# Recognition of a cupin domain by a helical minibinder

The target was a cupin domain-containing protein from Alphaproteobacteria: MCNTTPPAPDVAAIGTKMLENNRIRVTEWRFKKKGDSTGWHKHEYDYVVVPLFTGILEIETPDKGRISWPVENGIPYTREANTEHDVINGNDFECAFIEVELLEPPQKK

The starting design was a 72-residue minibinder: SARAQAEAELDAFMRETSPQMRAFGAELARIRAEPGGLSRSNPRFRRFMDSLSLLPESHERRMVELLEILMQ

Here is the predicted structure of the unmutated complex.
């Protein structure tokens, strides 16, 4: 009848743990080619991203579909815990960013 | 003109607010150079507009205000 099984995610981004202590965890995410992605995931902690490139991250989101997030090399930004998305290399070159997770549970306001 | 003023204000806002907003300025300039430009028929412009929801509320509001004057 309806054969709409989604294709397997194209999970090719390479995560490398750079350092960790009881307060932070630092991971490099590297995307060798356009279309490589982290796969759909949900963040447990608040985190900072430091891009190692200038270009575009394509982001699949639960409520806005695919968006294009422009970044500049070395200019950080933050995201809150419970962000859920798939991050995709939108460039025609290899790119990477550093992810610094703050290993403290989100505080209630 | 209202459009010329909105362009100047948008350029200044993206240039002067933060380094992150400069990245948005660079992408917007690339979109303007495409066929379709700042129109809803341009998929790259639609994705750009959707990405504004991830900015702080005051930044999103300012960007939308100015882009609504400029979009086709």
């Amino acid at each position: 009848m309806c054969n709409t099984t989604p294709p397997a995610p194209d999970v090719a981004a390479i995560g490398t743990k750079m350092l960790e202590n009881n307060r932070i965890r630092v991971t490099e995410w590297r995307f060798k080619k356009k279309g490589d992605s982290t796969g759909w995931h949900k963040h447990e902690y608040d985190y900072v991203v430091v891009p190692l490139f200038t270009g575009i991250l394509e982001i699949e989101t639960p409520d806005k579909g695919r968006i294009s997030w422009p970044v500049e090399n070395g200019i950080p930004y933050t995201r809150e815990a419970n962000t859920e998305h798939d991050v995709i290399n939108g460039n025609d070159f290899e790119c990477a960013f550093i992810e610094v997770e703050l290993l403290e549970p989100p505080q209630k306001k | 003109s209202a459009r010329a003023q909105a362009e100047a204000e948008l350029d200044a806002f993206m240039r002067e607010t933060s380094p992150q907003m400069r990245a948005f300025g660079a992408e917007l300039a690339r979109i303007r150079a495409e066929p379709g430009g700042l129109s809803r028929s341009n998929p790259r412009f639609r994705r750009f507009m959707d990405s504004l929801s991830l900015l702080p509320e005051s930044h999103e509001r300012r960007m939308v205000e100015l882009l609504e004057i400029l979009m086709q």

The site centred on the target strand from Arg66 to Val71, with neighbouring strands and loops around it. It mixed nonpolar residues, such as Ile67, Trp69, Pro70 and Ile75, with charged ones, such as Glu58 and Arg66. All structures and binding changes described here were predicted by computation, and none was observed experimentally. Each variant was made from, and compared with, the best design so far, called the reference.

## Helices 2 and 3 across the site

The first variant changed binder alanine 23 to valine, phenylalanine 24 to leucine and aspartate 50 to asparagine. The old residues had no assignable contacts, since the starting design could not be placed reliably on the target. The modelled interaction got much stronger, and this variant became the reference. Val23 lay against target Pro70, Val71, Glu72 and Ile75, Leu24 met Trp69 and Pro70, and Asn50 hydrogen-bonded to the Arg66 backbone. Nonpolar packing and a polar anchor plausibly worked together, though their shares could not be separated.

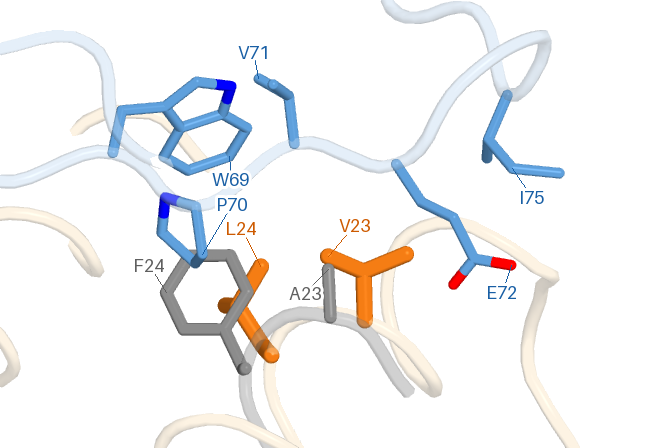
Alanine 23 to valine and phenylalanine 24 to leucine near target Trp69, Pro70 and Ile75, with old side chains gray, new ones orange and target residues blue. Throughout, dashed lines are the polar contacts of just the one model drawn; a bond that most other predictions lack is treated as absent in the text.

Next, leucine 24 went to histidine and asparagine 50 to glutamine, altering the residues that met the target's Trp69–Pro70 pair and Arg66 backbone. The predicted effect was positive, and both mutations were carried forward. His24 kept the same partners, perhaps fitting them better with its flat ring. Gln50 only grazed Arg66 and Ile67, without the hydrogen bond, and binder Pro19 loosened from target Ile75.

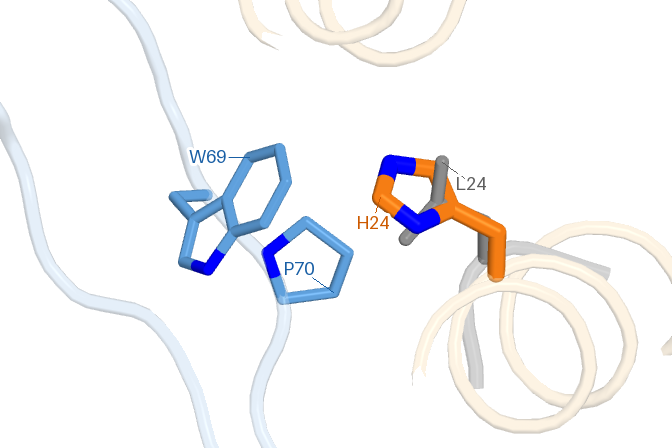
Leucine 24 to histidine beside target Trp69 and Pro70.

## Around target Trp69

One variant combined glutamine 20 to tryptophan, serine 51 to asparagine and leucine 54 to phenylalanine. Gln20 had rested on target Trp69 and hydrogen-bonded to the Pro70 backbone, Ser51 had skimmed Ile67 through Pro70, and Leu54 had covered Ile67 and Trp69. The combination was predicted to be strongly deleterious, and no dependable complex emerged. All three side chains had grown, which suggested crowding.

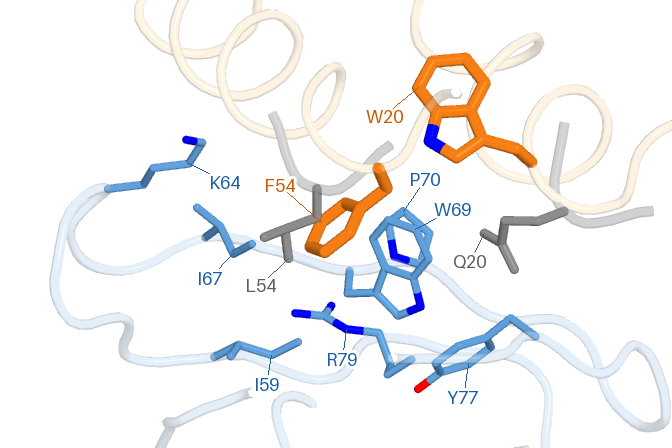
Leucine 54 to phenylalanine and glutamine 20 to tryptophan, with target Ile67, Trp69 and Pro70.

Serine 51 to asparagine was then paired with leucine 55 to tyrosine. Ser51 had sat lightly over the target strand, and Leu55, in a binder loop, had touched Trp69. The modelled interaction got much weaker, leaving the binder's position uncertain. Either larger, polar group might have disturbed the fit around the target's indole ring.

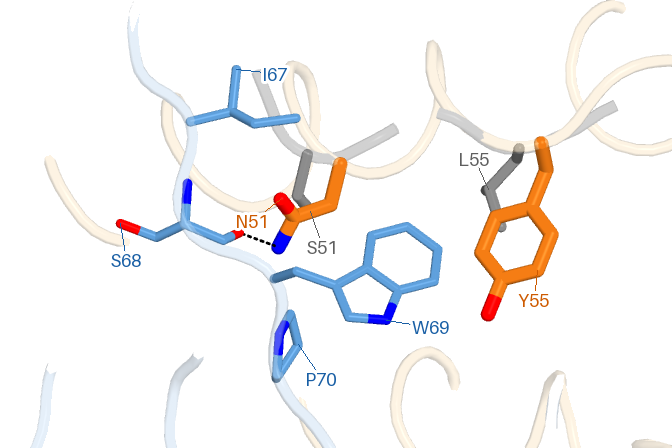
Serine 51 to asparagine and leucine 55 to tyrosine near target Ile67 through Pro70.

## Helix 2 and the stretch from Pro70 to Ile75

Glutamine 20 to isoleucine, valine 23 to leucine and glutamate 27 to isoleucine made helix 2 more hydrophobic. All three original residues had contacted target Pro70, Gln20 through a hydrogen bond. The predicted effect was strongly negative, with no well-defined binding mode. Isoleucine could not supply that side-chain bond, although either of the other mutations might also have been responsible.

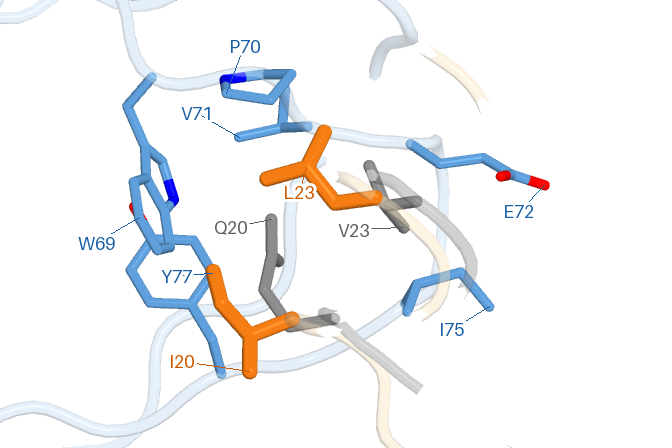
Valine 23 to leucine and glutamine 20 to isoleucine, overlaid on the reference pose near target Trp69, Pro70 and Ile75.

Valine 23 to arginine was tried alone, at the position nestled among target Pro70, Val71, Glu72 and Ile75. It was expected to hurt greatly, and the binder could no longer be placed with confidence. Although Glu72 offered an opposite charge, this largely nonpolar patch apparently suited a compact side chain better.

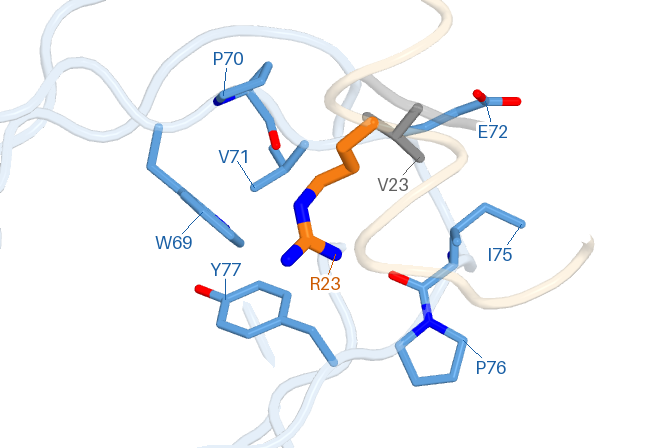
Valine 23 to arginine, overlaid on the reference pose beside target Pro70, Glu72 and Ile75.

Another variant joined glutamate 27 to aspartate with leucine 54 to phenylalanine. Glu27 had leaned on target Pro70, and Leu54 on Ile67 and Trp69. The modelled interaction weakened sharply, and the pose became unreliable. Aspartate might have fallen short of Pro70, or the rigid phenyl ring might have fitted poorly in leucine's place.

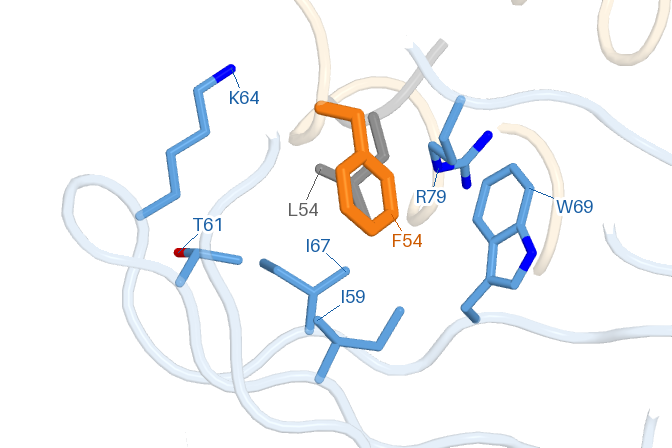
Leucine 54 to phenylalanine near target Ile67, Trp69 and Arg79.

Proline 19 to alanine replaced a residue that only brushed target Ile75. This single mutation was predicted to be highly deleterious and yielded no trustworthy complex. So faint a contact did not explain the result; proline may have mattered by shaping the beginning of helix 2.

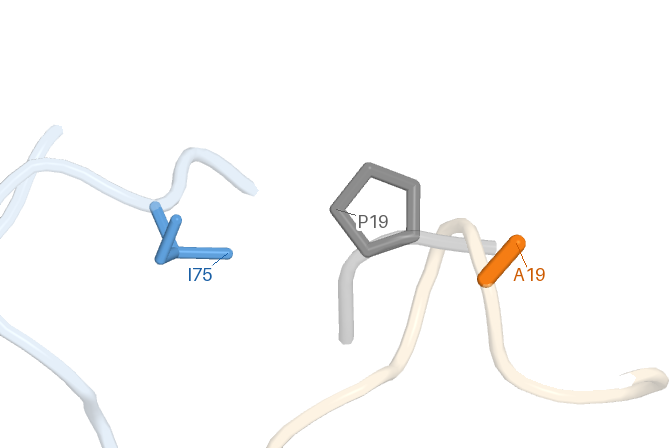
Proline 19 to alanine, overlaid on the reference pose near target Ile75.

Valine 23 to leucine returned alongside arginine 47 to isoleucine. Val23 had occupied the target patch between Pro70 and Ile75, while Arg47, on helix 3, had lain against Ser68. The predicted effect was large and negative, with no settled placement. Leucine may have been too long for the patch, or isoleucine ill suited to a polar neighbour.

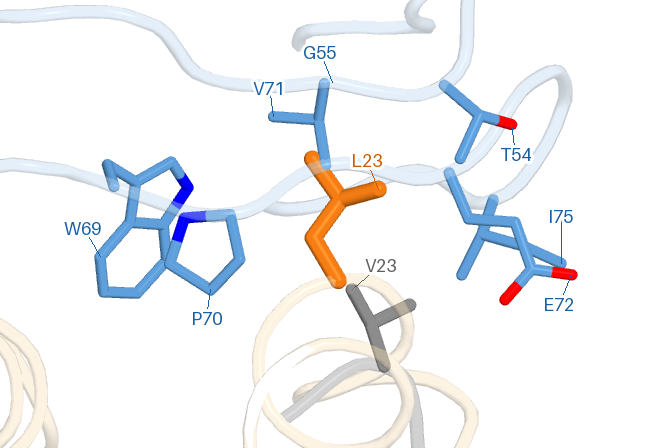
Valine 23 to leucine, overlaid on the reference pose among target Pro70, Val71, Glu72 and Ile75.

Proline 19 to tryptophan and valine 23 to methionine enlarged two residues facing target Ile75, which Pro19 had touched only faintly. The pair was expected to hurt severely, and the model found no convincing pose. Extra hydrophobic bulk seemed to offer nothing here, though losing proline might have been enough by itself.

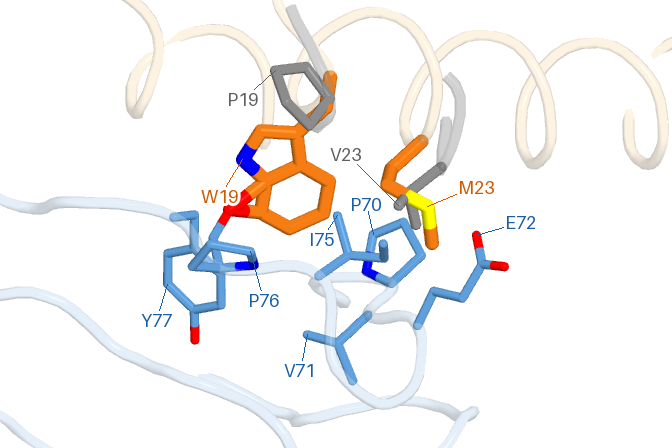
Valine 23 to methionine and proline 19 to tryptophan near target Pro70, Ile75 and Tyr77.

## The contacts at Ser68 and Pro70

Glutamate 27 to arginine reversed the charge of a residue resting on target Pro70. The modelled interaction got much weaker. Arg27 met target Ile56 instead, and binder Arg47 lost its contact with Ser68. The longer, positive side chain had probably shifted the fit across both helices.

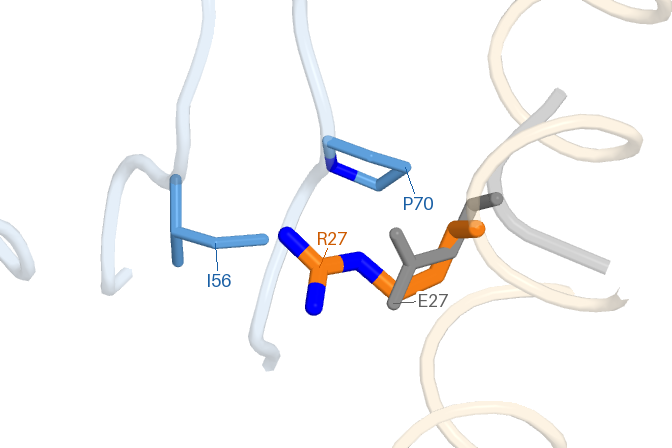
Glutamate 27 to arginine with target Ile56 and Pro70.

Arginine 47 to lysine and glutamine 50 to glutamate were more conservative in shape. Arg47 had touched target Ser68, and Gln50 had grazed Arg66 and Ile67. Together they were predicted to be deleterious. Lys47 and Glu50 kept those same contacts, so the cause was not evident, but Glu50 formed no salt bridge with the nearby Arg66.

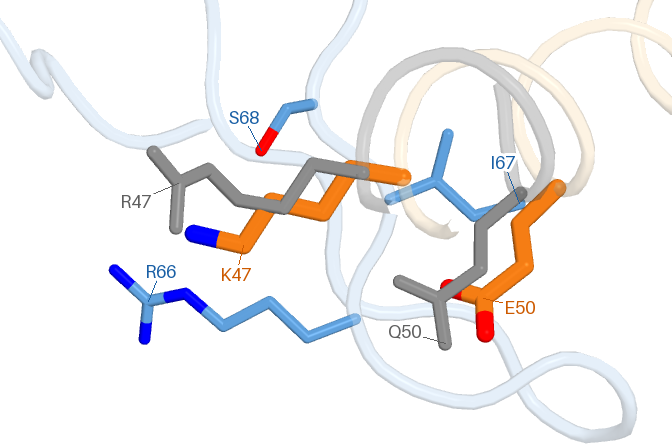
Arginine 47 to lysine and glutamine 50 to glutamate along target Arg66, Ile67 and Ser68.

Glutamate 27 to arginine was also combined with arginine 47 to tyrosine, changing partners of target Pro70 and Ser68, respectively. The predicted effect was strongly negative, and the docking became uncertain. Arg27 alone had been similarly costly, so this said little about tyrosine except that it provided no rescue.

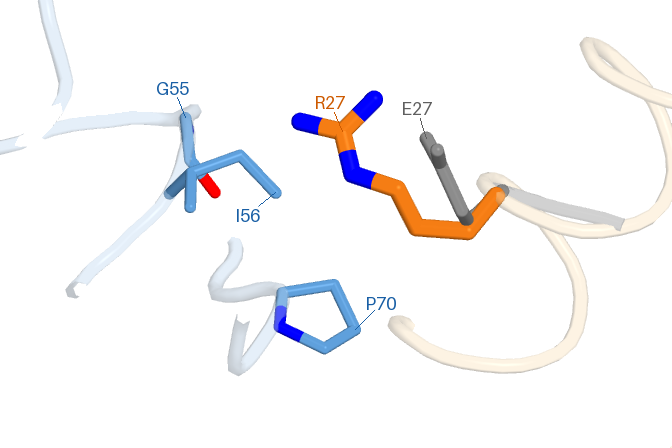
Glutamate 27 to arginine, overlaid on the reference pose near target Ile56 and Pro70.

Histidine 24 to phenylalanine came with glutamine 50 to glutamate. His24 had lain on target Trp69 and Pro70, and Gln50 at the fringe of Arg66 and Ile67. The variant was predicted to be about neutral, and the reference was retained. Both new residues kept their predecessors' contacts, although binder Gln20 lost its hydrogen bond to Pro70. One flat ring could apparently stand in for another. The tolerance of Glu50 here also hinted that Lys47 had caused the earlier decline.

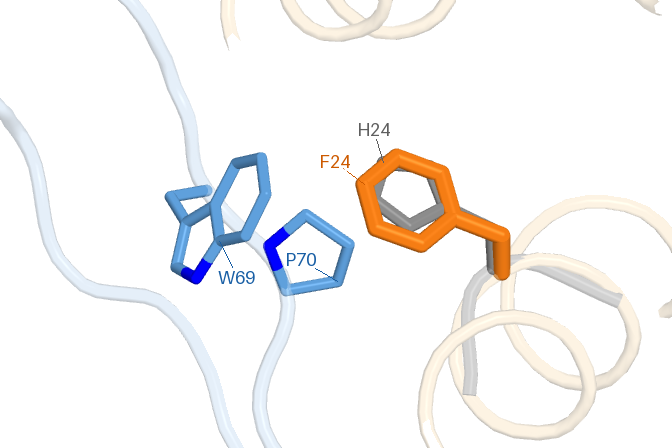
Histidine 24 to phenylalanine against target Trp69 and Pro70.

A further variant changed arginine 22 to isoleucine, valine 23 to threonine and arginine 47 to methionine. Arg22 had just reached target Ile75, Val23 had filled the adjoining patch, and Arg47 had met Ser68. The modelled interaction got far weaker, with no credible pose. Threonine kept valine's shape but added a hydroxyl, and two positive charges disappeared; any of these changes could have contributed.

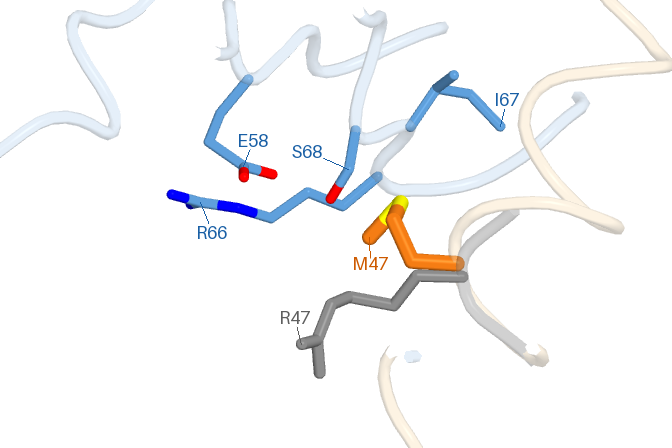
Arginine 47 to methionine, overlaid on the reference pose near target Glu58, Arg66 and Ser68.

Histidine 24 to phenylalanine was next accompanied by glutamate 27 to aspartate and leucine 54 to alanine. The original residues had together covered target Ile67, Trp69 and Pro70. The set was expected to hurt greatly, and the binder's location was left unresolved. Since Phe24 had been tolerated before, the shortened side chains at 27 and 54 were the likelier causes.

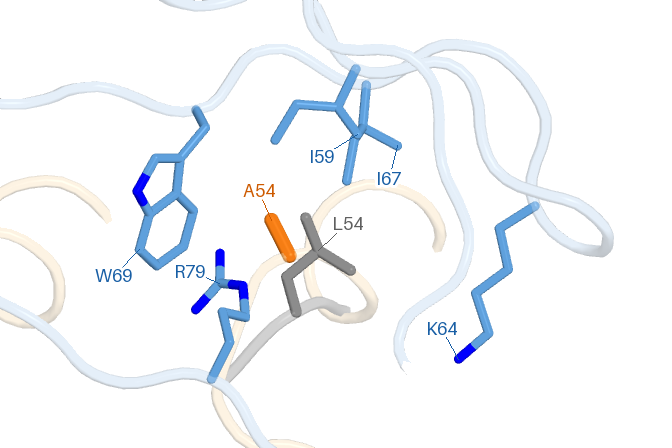
Leucine 54 to alanine near target Ile67, Trp69 and Arg79.

## Helix 3 along the Arg66–Ser68 strand

Glutamine 50 to asparagine shortened the amide that had been grazing target Arg66 and Ile67. The mutation was predicted to be beneficial, and the variant became the reference. Asn50 regained the hydrogen bond to the Arg66 backbone and settled against Ile67. Binder Pro19 closed onto Ile75, and binder Arg47 formed a salt bridge with target Glu58, despite also approaching the like-charged Arg66. The shorter amide probably let helix 3 sit closer to the strand. With Asn50 restored, the predicted gain from the second variant could be traced to His24.

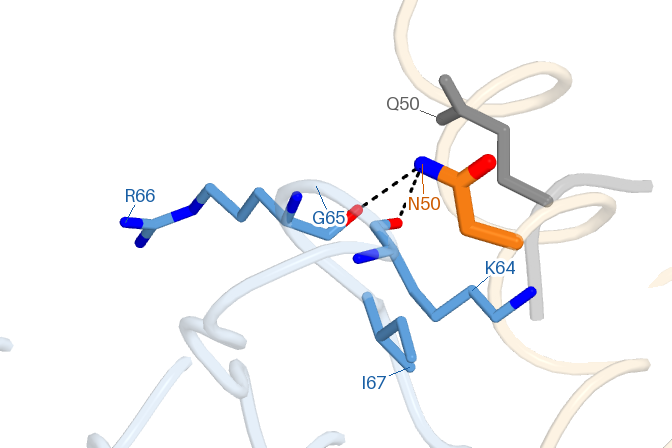
Glutamine 50 to asparagine beside target Lys64 through Ile67.

Serine 51 to threonine added a methyl group to a residue that lightly touched target Ile67, Ser68 and Trp69. The modelled interaction got much weaker. Thr51 packed more fully against Ile67 and Trp69, but binder Glu27 left Pro70, and Arg47 drew away from Arg66 and lost its salt bridge with Glu58. The methyl seemed to act as a wedge, gaining local contact at the expense of the wider fit.

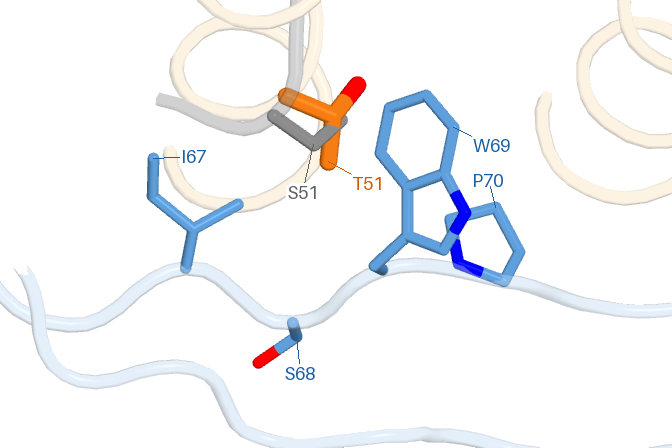
Serine 51 to threonine over target Ile67 through Pro70.

Arginine 47 to tyrosine, phenylalanine 48 to valine and serine 51 to aspartate were introduced together. Besides pairing with target Glu58, Arg47 had packed against Arg66 and Ser68 and hydrogen-bonded to Ser68, including backbone to backbone. Phe48 had brushed Ser68, and Ser51 had skimmed the strand. The predicted effect was strongly negative, and no reliable pose remained. Losing the salt bridge and putting a charge into the tight space at 51 were both plausible causes.

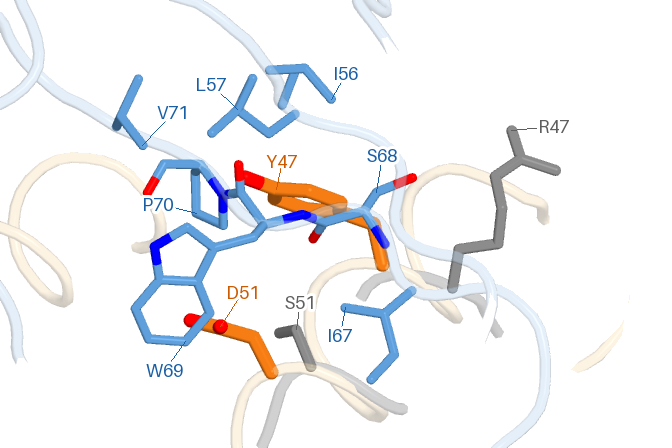
Arginine 47 to tyrosine and serine 51 to aspartate, overlaid on the reference pose near target Ile67, Ser68 and Trp69.

## The whole interface

The best design carried Val23, His24 and Asn50, and its confidently modelled interaction was predicted to be much stronger than that of the start: SARAQAEAELDAFMRETSPQMRVHGAELARIRAEPGGLSRSNPRFRRFMNSLSLLPESHERRMVELLEILMQ

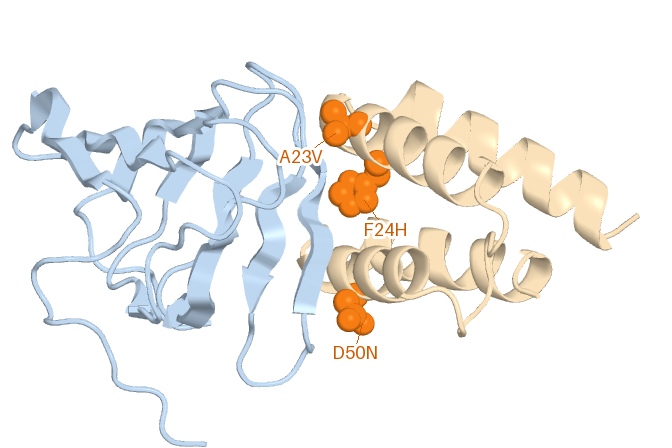
The final complex, with the target pale blue, the binder pale orange and side chains that differ from the start as orange spheres.

The predictions favored a close fit around target Trp69 and Pro70. On binder helix 2, this meant a compact, nonpolar valine at 23 and a flat ring at 24, where histidine outdid leucine and phenylalanine appeared tolerable. Pro19 lay against target Ile75, Gln20 bonded to the Pro70 backbone, and Glu27 rested on Pro70.

On the helix 3 side, the predictions favored a short amide at 50 to reach the target's Arg66 backbone, arginine at 47 to engage Glu58 and Ser68, and a small serine at 51. Binder Leu54 covered target Ile67, Trp69 and Arg79, Leu55 added to the cover over Trp69, and Ser53 touched Lys64. Support for keeping Gln20, Arg47, Leu54 and Leu55 was less direct, because they were only mutated in combinations.

The clearest things to avoid were arginine at 23 or 27, alanine in place of Pro19, glutamine in place of Asn50, and even one extra methyl at 51. In the model, this target preferred side chains of closely matched size and well-placed backbone hydrogen bonds to added hydrophobic bulk.